# Designing a Minibinder for a Phosphate ABC Transporter Substrate-Binding Protein

A phenylalanine on one of the target's helices is the landmark of this site, surrounded by side chains from two helices of our starting binder. The target is a phosphate ABC transporter substrate-binding protein from Gammaproteobacteria, and the binder has 79 residues.

Target sequence: MIRELKTLLLLSVMLSSFSPLAMAEGYSVIVHPSNSAEFDKGTVERIFLSKEKTFTNGQPAVPIEIQQPSTHRDYFQETIIRKTDSQVRSYWAMLMFSGKGTPPKEVASEAEVLELISKNPNTLGYIPSDMVTANVKVVLSF

Starting binder: SEKEQAEFYLKIIKSAIKYYEKFLLKRAKSEEEVRFLKKLFKHVKKEFKKLEKKKKLEEVKSFAKRFEDMVAYLARFVQ

Backbone model:
């Protein structure tokens, strides 16, 4: 009787421990800790595509992109931007010729994303969630 | 004169448009990319015709800069 109750409690704890962590989203959109703006997937997409040039708080928005090849960028483009590499190239070629925008600044690593965003209040970027540090603010998971 | 300078640059730009359209189309890797490049250069040529009529040097220089930036961007992906 008492051994069976202990076994059931241990199984319950194990099951509880698996569910929340197994369903955590793998990437985070990050900004400087002082950034008070509000974010959703649509706002992040519009900023990265130069469809919006400011955060909701009115401050300039400077998106930071990861240089290709990157599986992290591929996932961001698939889930947030919803464009293939070919479509991204097409989008920027037309926007640049029209004088309406330029592609985001590209950096080579997630460490550079963290460094830029921790030091620059007007920047936003994305990294794997397990790389987030206290020096940045998470505003969206995907 | 500014008009003479604009006409000089327009000749150079016209040749560059013809050259880079051919260059990029020859290296396109998919039908989607070909359709995009044709649509893009149709738009470029339409805007170029407006420049040829106006012959305003500032607008010609702006067009040239934007065209060069666009081609430089697309050239990063040519292999």

Every structure here, and every verdict on whether binding rises, falls or holds, comes from computation rather than measurement. Each round mutates the parent, meaning the best design so far, and only a variant that outranks the parent replaces it.

## Round 1

Q: Is M70L, in binder helix 3, predicted to be harmful or helpful?

A: Very harmful, apparently. Leucine meets target Ala93 and Phe97 just as methionine does, but binder Leu40 loses target Met94, and binder Leu74 loses target Ala93. Perhaps the branched side chain fits less snugly than flexible methionine and disturbs its neighbors.

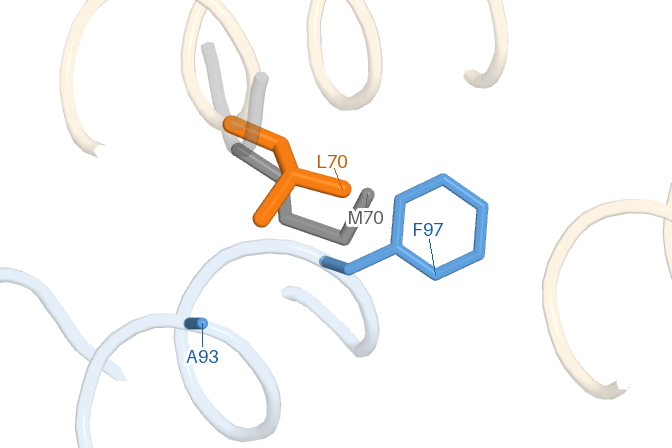
M70L beside target Ala93 and Phe97, with the old side chain gray, the new one orange and target residues blue. The close-ups each come from a single predicted structure, whose polar contacts are dashed; some don't hold up in repeat predictions, and the text doesn't count them.

## Round 2

Q: Which way does predicted affinity move with E47N, R66M and L74M?

A: Sharply downward. In binder helix 2, the shorter Asn47 only grazes target Phe97. In helix 3, Met66 lies against target Phe97 and Ser98 but cannot make arginine's hydrogen bond to the Phe97 backbone, while Met74 keeps target Ala93. Either loss could matter, and this round cannot separate them.

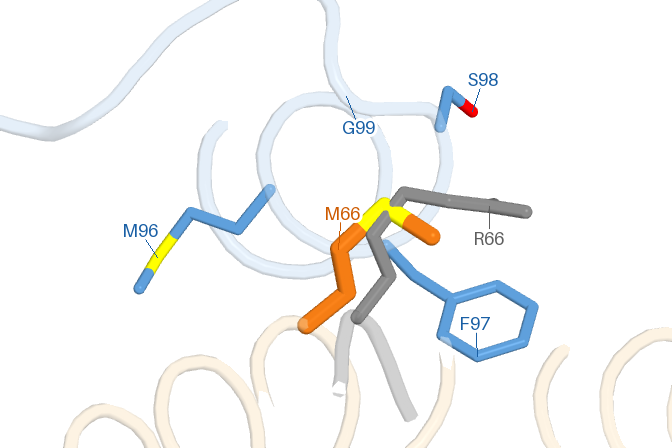
R66M near target Met96, Phe97, Ser98 and Gly99.

## Round 3

Q: Does the variant with E32L, F36S and R76H improve modelled binding?

A: No, it is a regression. In binder helix 2, Leu32 gains contact with target Thr84 and Gln87, but little Ser36 gives up most of phenylalanine's coverage of target Ser90 and Ala93. In helix 3, His76 loses the salt bridge to target Glu106. These losses seem to outweigh the fresh packing here and elsewhere.

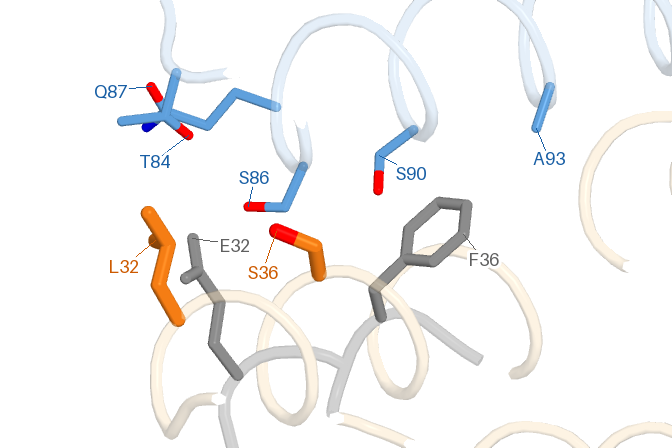
E32L and F36S with target Thr84, Ser86, Gln87, Ser90 and Ala93.

## Round 4

Q: Do you expect E32Q, F63W and F77Y to leave the target bound more firmly than the parent does?

A: Less firmly, by the prediction. Binder Gln32 remains marginal, Trp63 still meets target Phe97, and Tyr77 keeps target Arg89 while adding target Gln68. However, binder Leu40 and His43 both lose target Met94. The larger rings in helix 3 may shift the fit, though no single mutation can be blamed.

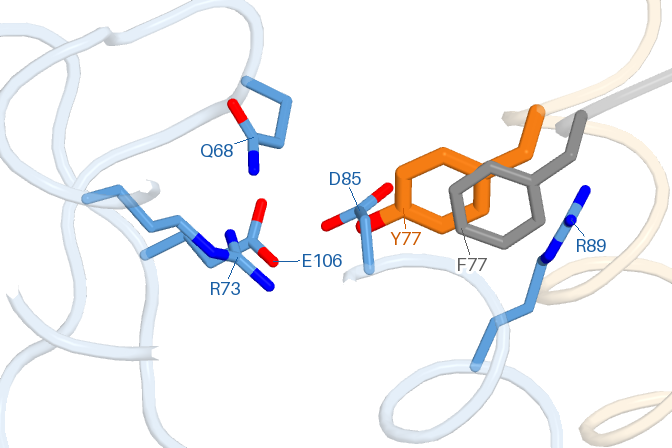
F77Y among target residues including Gln68, Arg89 and Glu106.

## Round 5

Q: Is Y73D harmful or helpful to computed binding?

A: Severely harmful, it appears. From binder helix 3, Tyr73 spreads across target Arg89, Trp92, Met96 and Pro103. With aspartate there, the complex has no reliably modelled arrangement. A short, charged side chain is presumably a poor substitute for a broad ring on this largely nonpolar patch.

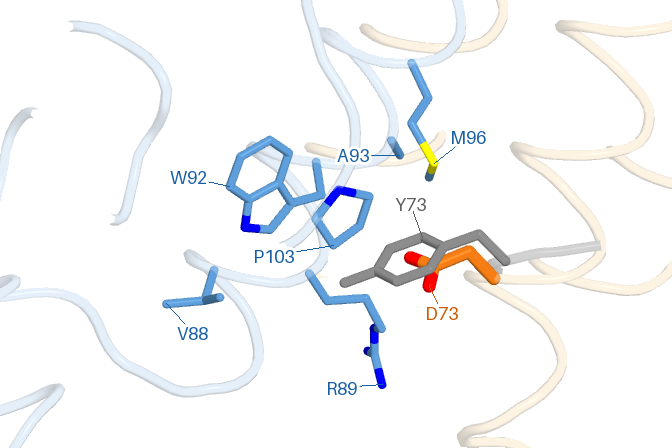
Y73D with target Arg89, Trp92, Met96 and Pro103.

## Round 6

Q: In which direction does F67I take the predicted affinity?

A: Downward. Both phenylalanine and isoleucine reach target Phe97 from binder helix 3, so the contacts alone do not explain the drop. One possibility is that a flat ring fits against another ring better than a smaller, branched side chain can.

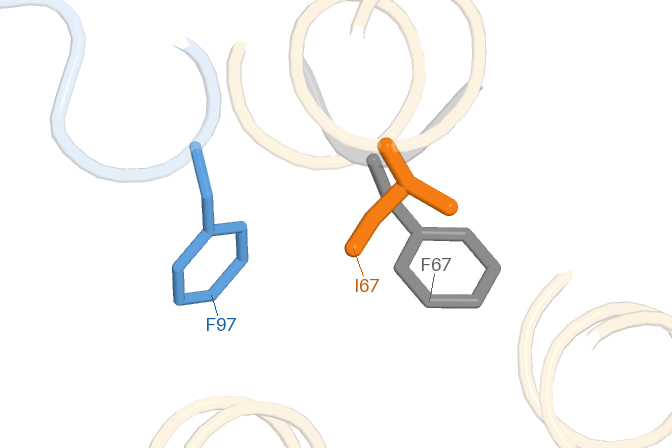
F67I next to target Phe97.

## Round 7

Q: Is the E47F variant a predicted improvement?

A: No, a step back. The new ring touches target Phe97, as glutamate does, but binder Phe67 loses its own contact with that residue. The added bulk probably crowds out an existing partner.

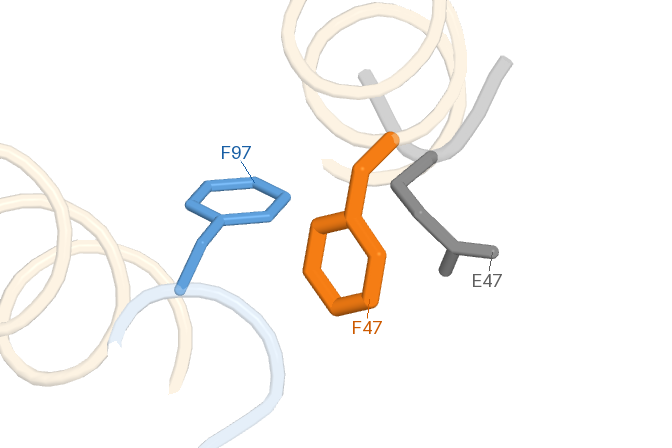
E47F next to target Phe97.

## Round 8

Q: What do you think: does L74E hold the target more firmly in the model?

A: No, less firmly. Binder Glu74 keeps leucine's contact with target Ala93 and adds packing and a salt bridge with target Arg89. Binder Glu33 and Tyr73 also gain contacts, so nothing visibly lost explains the result. Stripping water from a carboxylate beside nonpolar Ala93 may cost more than the bridge repays.

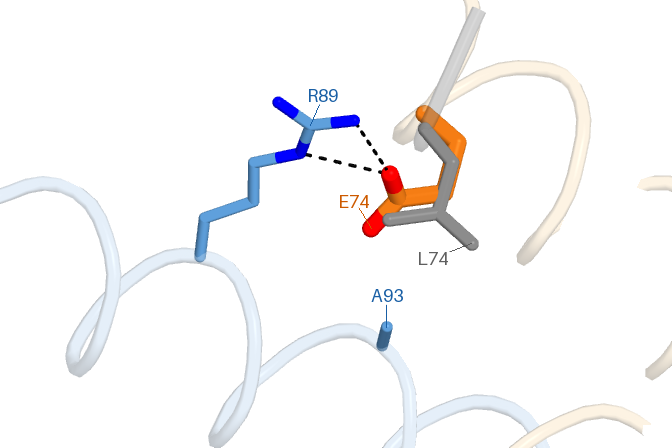
L74E with target Arg89 and Ala93.

## Round 9

Q: Are Q5M, F36R and D69A together predicted to harm or help?

A: They help, apparently, and this variant becomes the parent. Binder Arg36 trades phenylalanine's contact with target Ala93 for Ser86 and Gln87, while keeping Ser90. Binder Leu40 picks up Ala93, and binder Glu32 settles against Ser86. Met5, in binder helix 1, has no lasting target contact, and Ala69, in helix 3, only skims target Met96, like the aspartate before it. Position 36 shows the clearest change, but the credit belongs to the set.

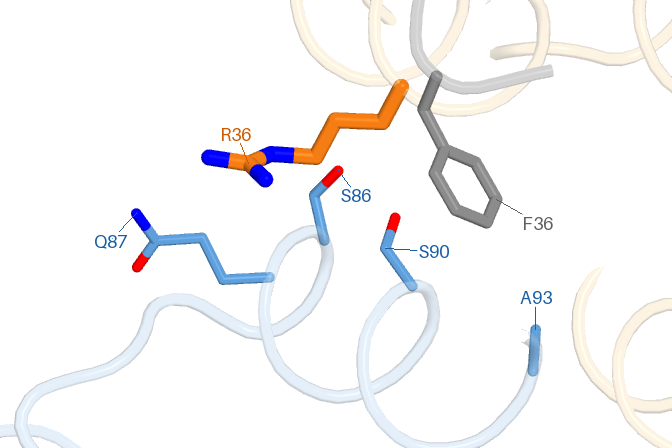
F36R with target Ser86, Gln87, Ser90 and Ala93.

## Round 10

Q: Where does computed affinity go with E2D?

A: Nowhere; it stays about level, and the parent is kept. Neither glutamate nor aspartate engages the target from this spot at the start of binder helix 1, and the charge is unchanged.

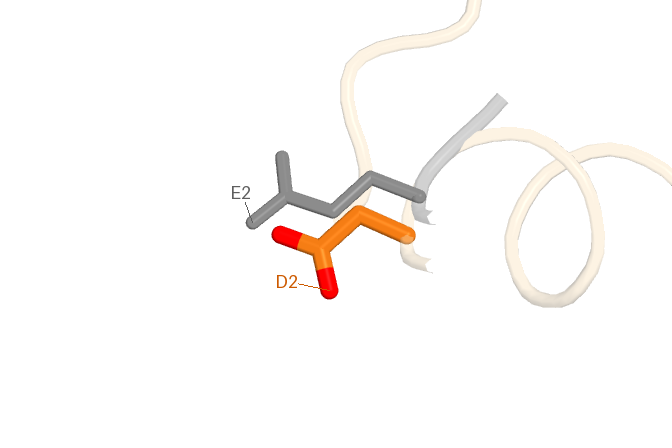
E2D, with no target residue near enough to be drawn.

## Round 11

Q: Does E47K represent an improvement in predicted binding?

A: No; it is about equal, so Glu47 stays. Lysine lies against target Phe97 as glutamate does, despite the opposite charge. Given the shorter asparagine and bulkier phenylalanine tried earlier, a long, slender side chain seems to matter more here than its charge.

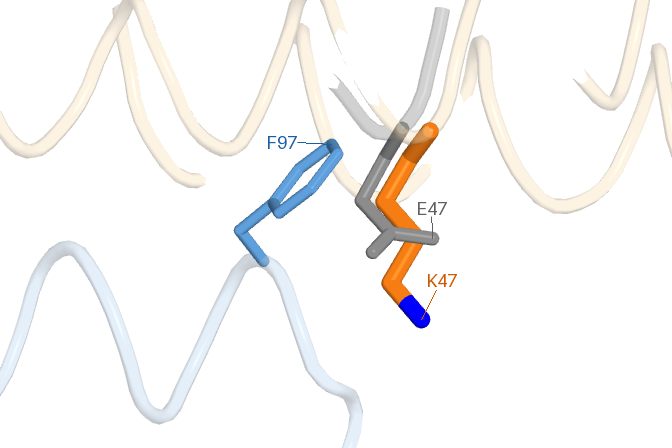
E47K next to target Phe97.

## Round 12

Q: Would you expect R36L to bind the target more firmly than the parent?

A: More firmly, says the prediction, and this is the new parent. Leucine covers the same target residues as arginine, Ser86, Gln87 and Ser90, and binder Glu32 gains a hydrogen bond to Gln87. A compact, uncharged side chain may fill this space at less cost while letting its neighbor settle. This time the gain belongs to one mutation.

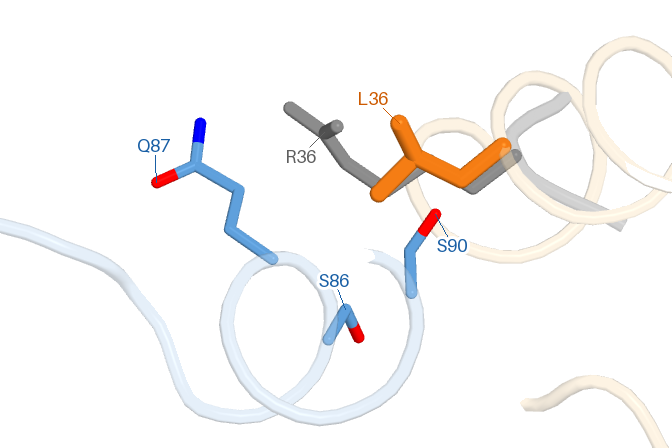
R36L with target Ser86, Gln87 and Ser90.

## Round 13

Q: Is the combination of E32P, L36A and R76A harmful or helpful in the model?

A: Very harmful, it seems. Binder Pro32 gives up glutamate's hydrogen bonds to target Thr84 and Gln87. Ala36 hardly reaches target Ser90, and Ala76 cannot bridge to target Glu106. Contacts vanish from both binding helices at once, so we cannot say which loss costs most.

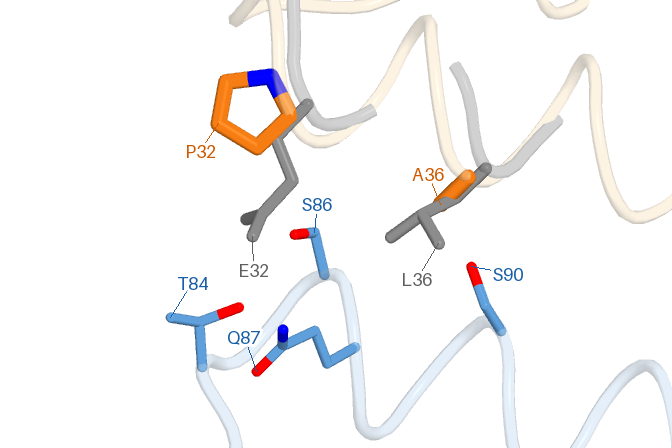
E32P and L36A with target Thr84, Ser86, Gln87 and Ser90.

## Round 14

Q: Which way do L36N, A69D and A72L move the expected affinity?

A: Downward. Binder Asn36 makes a hydrogen bond to target Ser86 and keeps Ser90, but loses leucine's packing against Ser86 and Gln87. In helix 3, Asp69 again just brushes target Met96, and position 72 stays clear of the target. The hydrogen bond may be a poor trade, although the restored charge at 69 could also contribute.

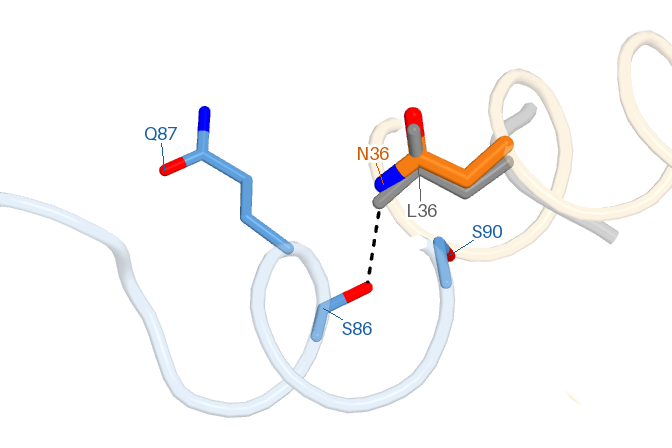
L36N with target Ser86, Gln87 and Ser90.

## Round 15

Q: Do F63L, F67S and M70N add up to a predicted improvement?

A: No, a severe regression. In the parent, all of these helix 3 positions press against target Phe97, and Met70 also meets target Ala93. The variant cannot be placed on the target with confidence. Smaller and more polar replacements probably dismantle the hydrophobic cradle around the ring.

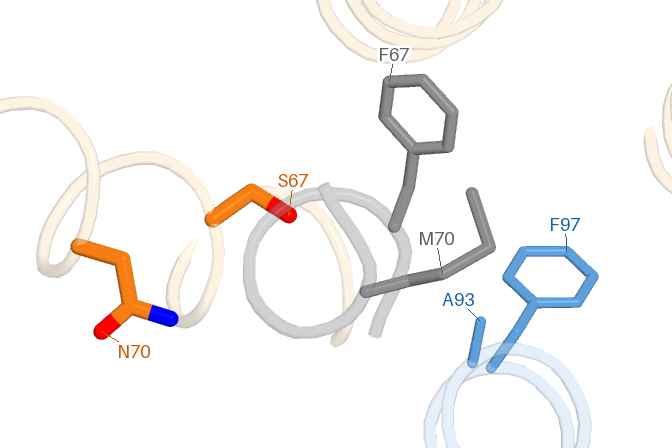
M70N and F67S, laid onto the parent's pose, with target Ala93 and Phe97.

## Round 16

Q: What is your guess: is the target bound more firmly with E33K?

A: Less firmly, as modelled. In the parent, Glu33 of binder helix 2 forms a salt bridge with target Arg89. Lysine loses it and only grazes target Ser86, and binder Glu32 loses its hydrogen bond to target Gln87. Here the sign of the charge seems to matter, as we would expect opposite an arginine.

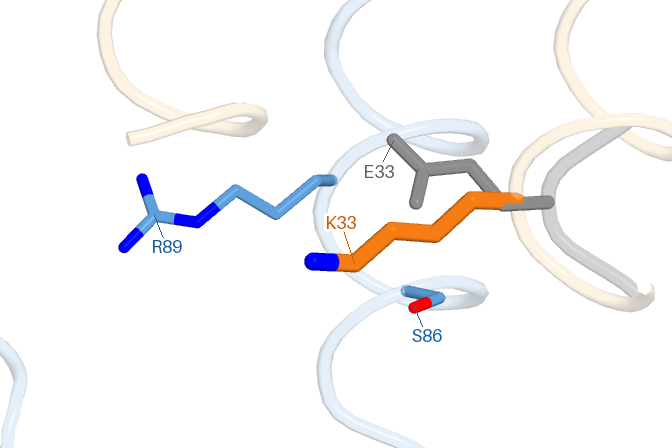
E33K with target Ser86 and Arg89.

## Round 17

Q: Are L40V, L74F and R76L predicted to be harmful or helpful?

A: Strongly harmful, apparently. Binder Val40 keeps target Met94 but falls short of Ala93, and Leu76 gives up the salt bridge to target Glu106. Binder Phe74 spreads from Ala93 onto target Arg89 and Ser90, yet binder Tyr73 loses Ala93 and binder Glu32 loses target Ser86. The ring may crowd its neighbors, but its effect is not isolated.

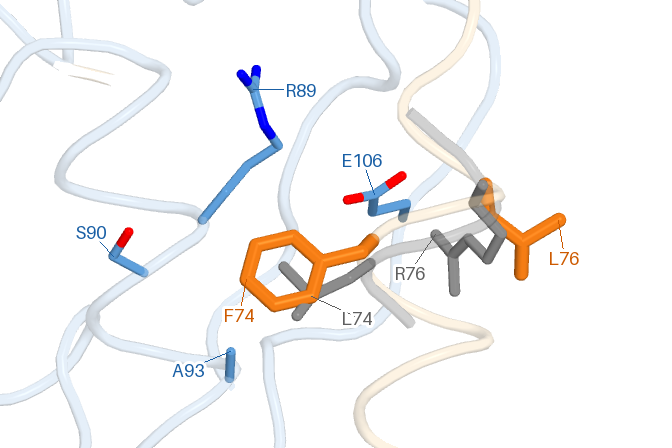
L74F and R76L with target Arg89, Ser90, Ala93 and Glu106.

## Round 18

Q: In which direction does R66Y shift the computed affinity?

A: Downward. Binder Tyr66 rests against target Phe97 and Gly99 but lacks arginine's hydrogen bond to the Phe97 backbone. Methionine drops the same bond in round 2, which suggests that extra packing does not replace it.

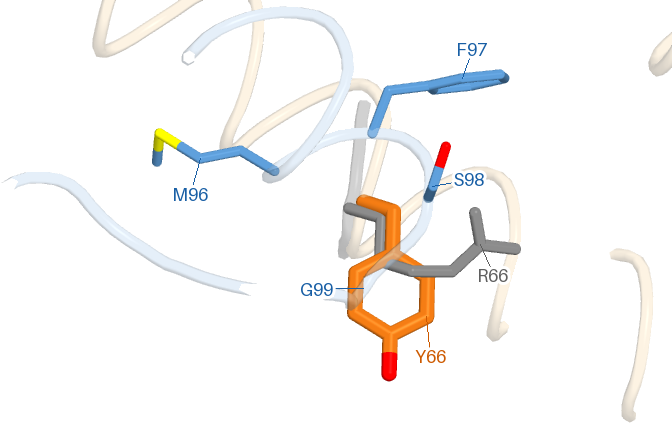
R66Y near target Met96, Phe97, Ser98 and Gly99.

## What this target wants

The best design comes from round 12. It differs from the start by Q5M, F36L and D69A, is predicted to bind better, and has a confidently modelled interface.

Final binder: SEKEMAEFYLKIIKSAIKYYEKFLLKRAKSEEEVRLLKKLFKHVKKEFKKLEKKKKLEEVKSFAKRFEAMVAYLARFVQ

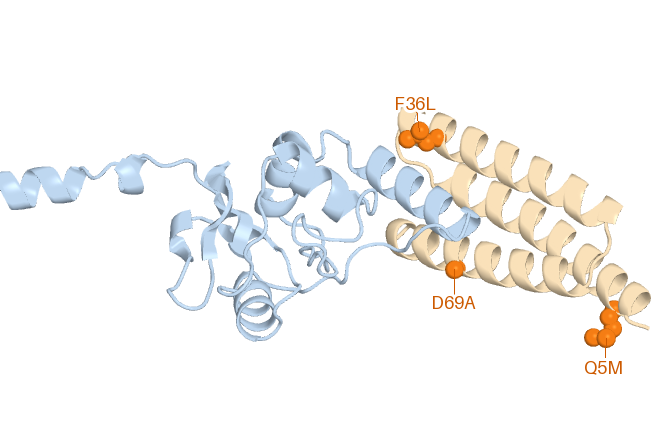
The final complex, with the target pale blue, the binder pale orange and the side chains that differ from the start as orange spheres.

The predictions favor a close-fitting cradle for target Phe97, built from binder Phe63, Phe67 and Met70, with His43 and Val44 alongside. At its rim, binder position 47 accepts a long, slender side chain of either charge, and Arg66 supplies a backbone hydrogen bond. Further along, they favor Tyr73 across target Trp92, Met96 and Pro103, leucines at binder positions 40 and 74 beside target Ala93, and Leu36 over target Ser86, Gln87 and Ser90. Binder Phe77 rests against target Arg89.

Around this core, the models favor matched polar partners: binder Glu33 with target Arg89, binder Glu32 with target Thr84 and Gln87, and binder Arg76 with target Glu106. Support for the last two pairings comes from combined mutations and is less certain.

The predictions argue against shrinking the core side chains, crowding Phe97 with another ring at position 47, placing an acid at 73 or 74, or reversing the charge at 33. Even a conservative hydrophobic swap at 67 or 70 is predicted to weaken binding, so shape appears to matter here as much as chemical class.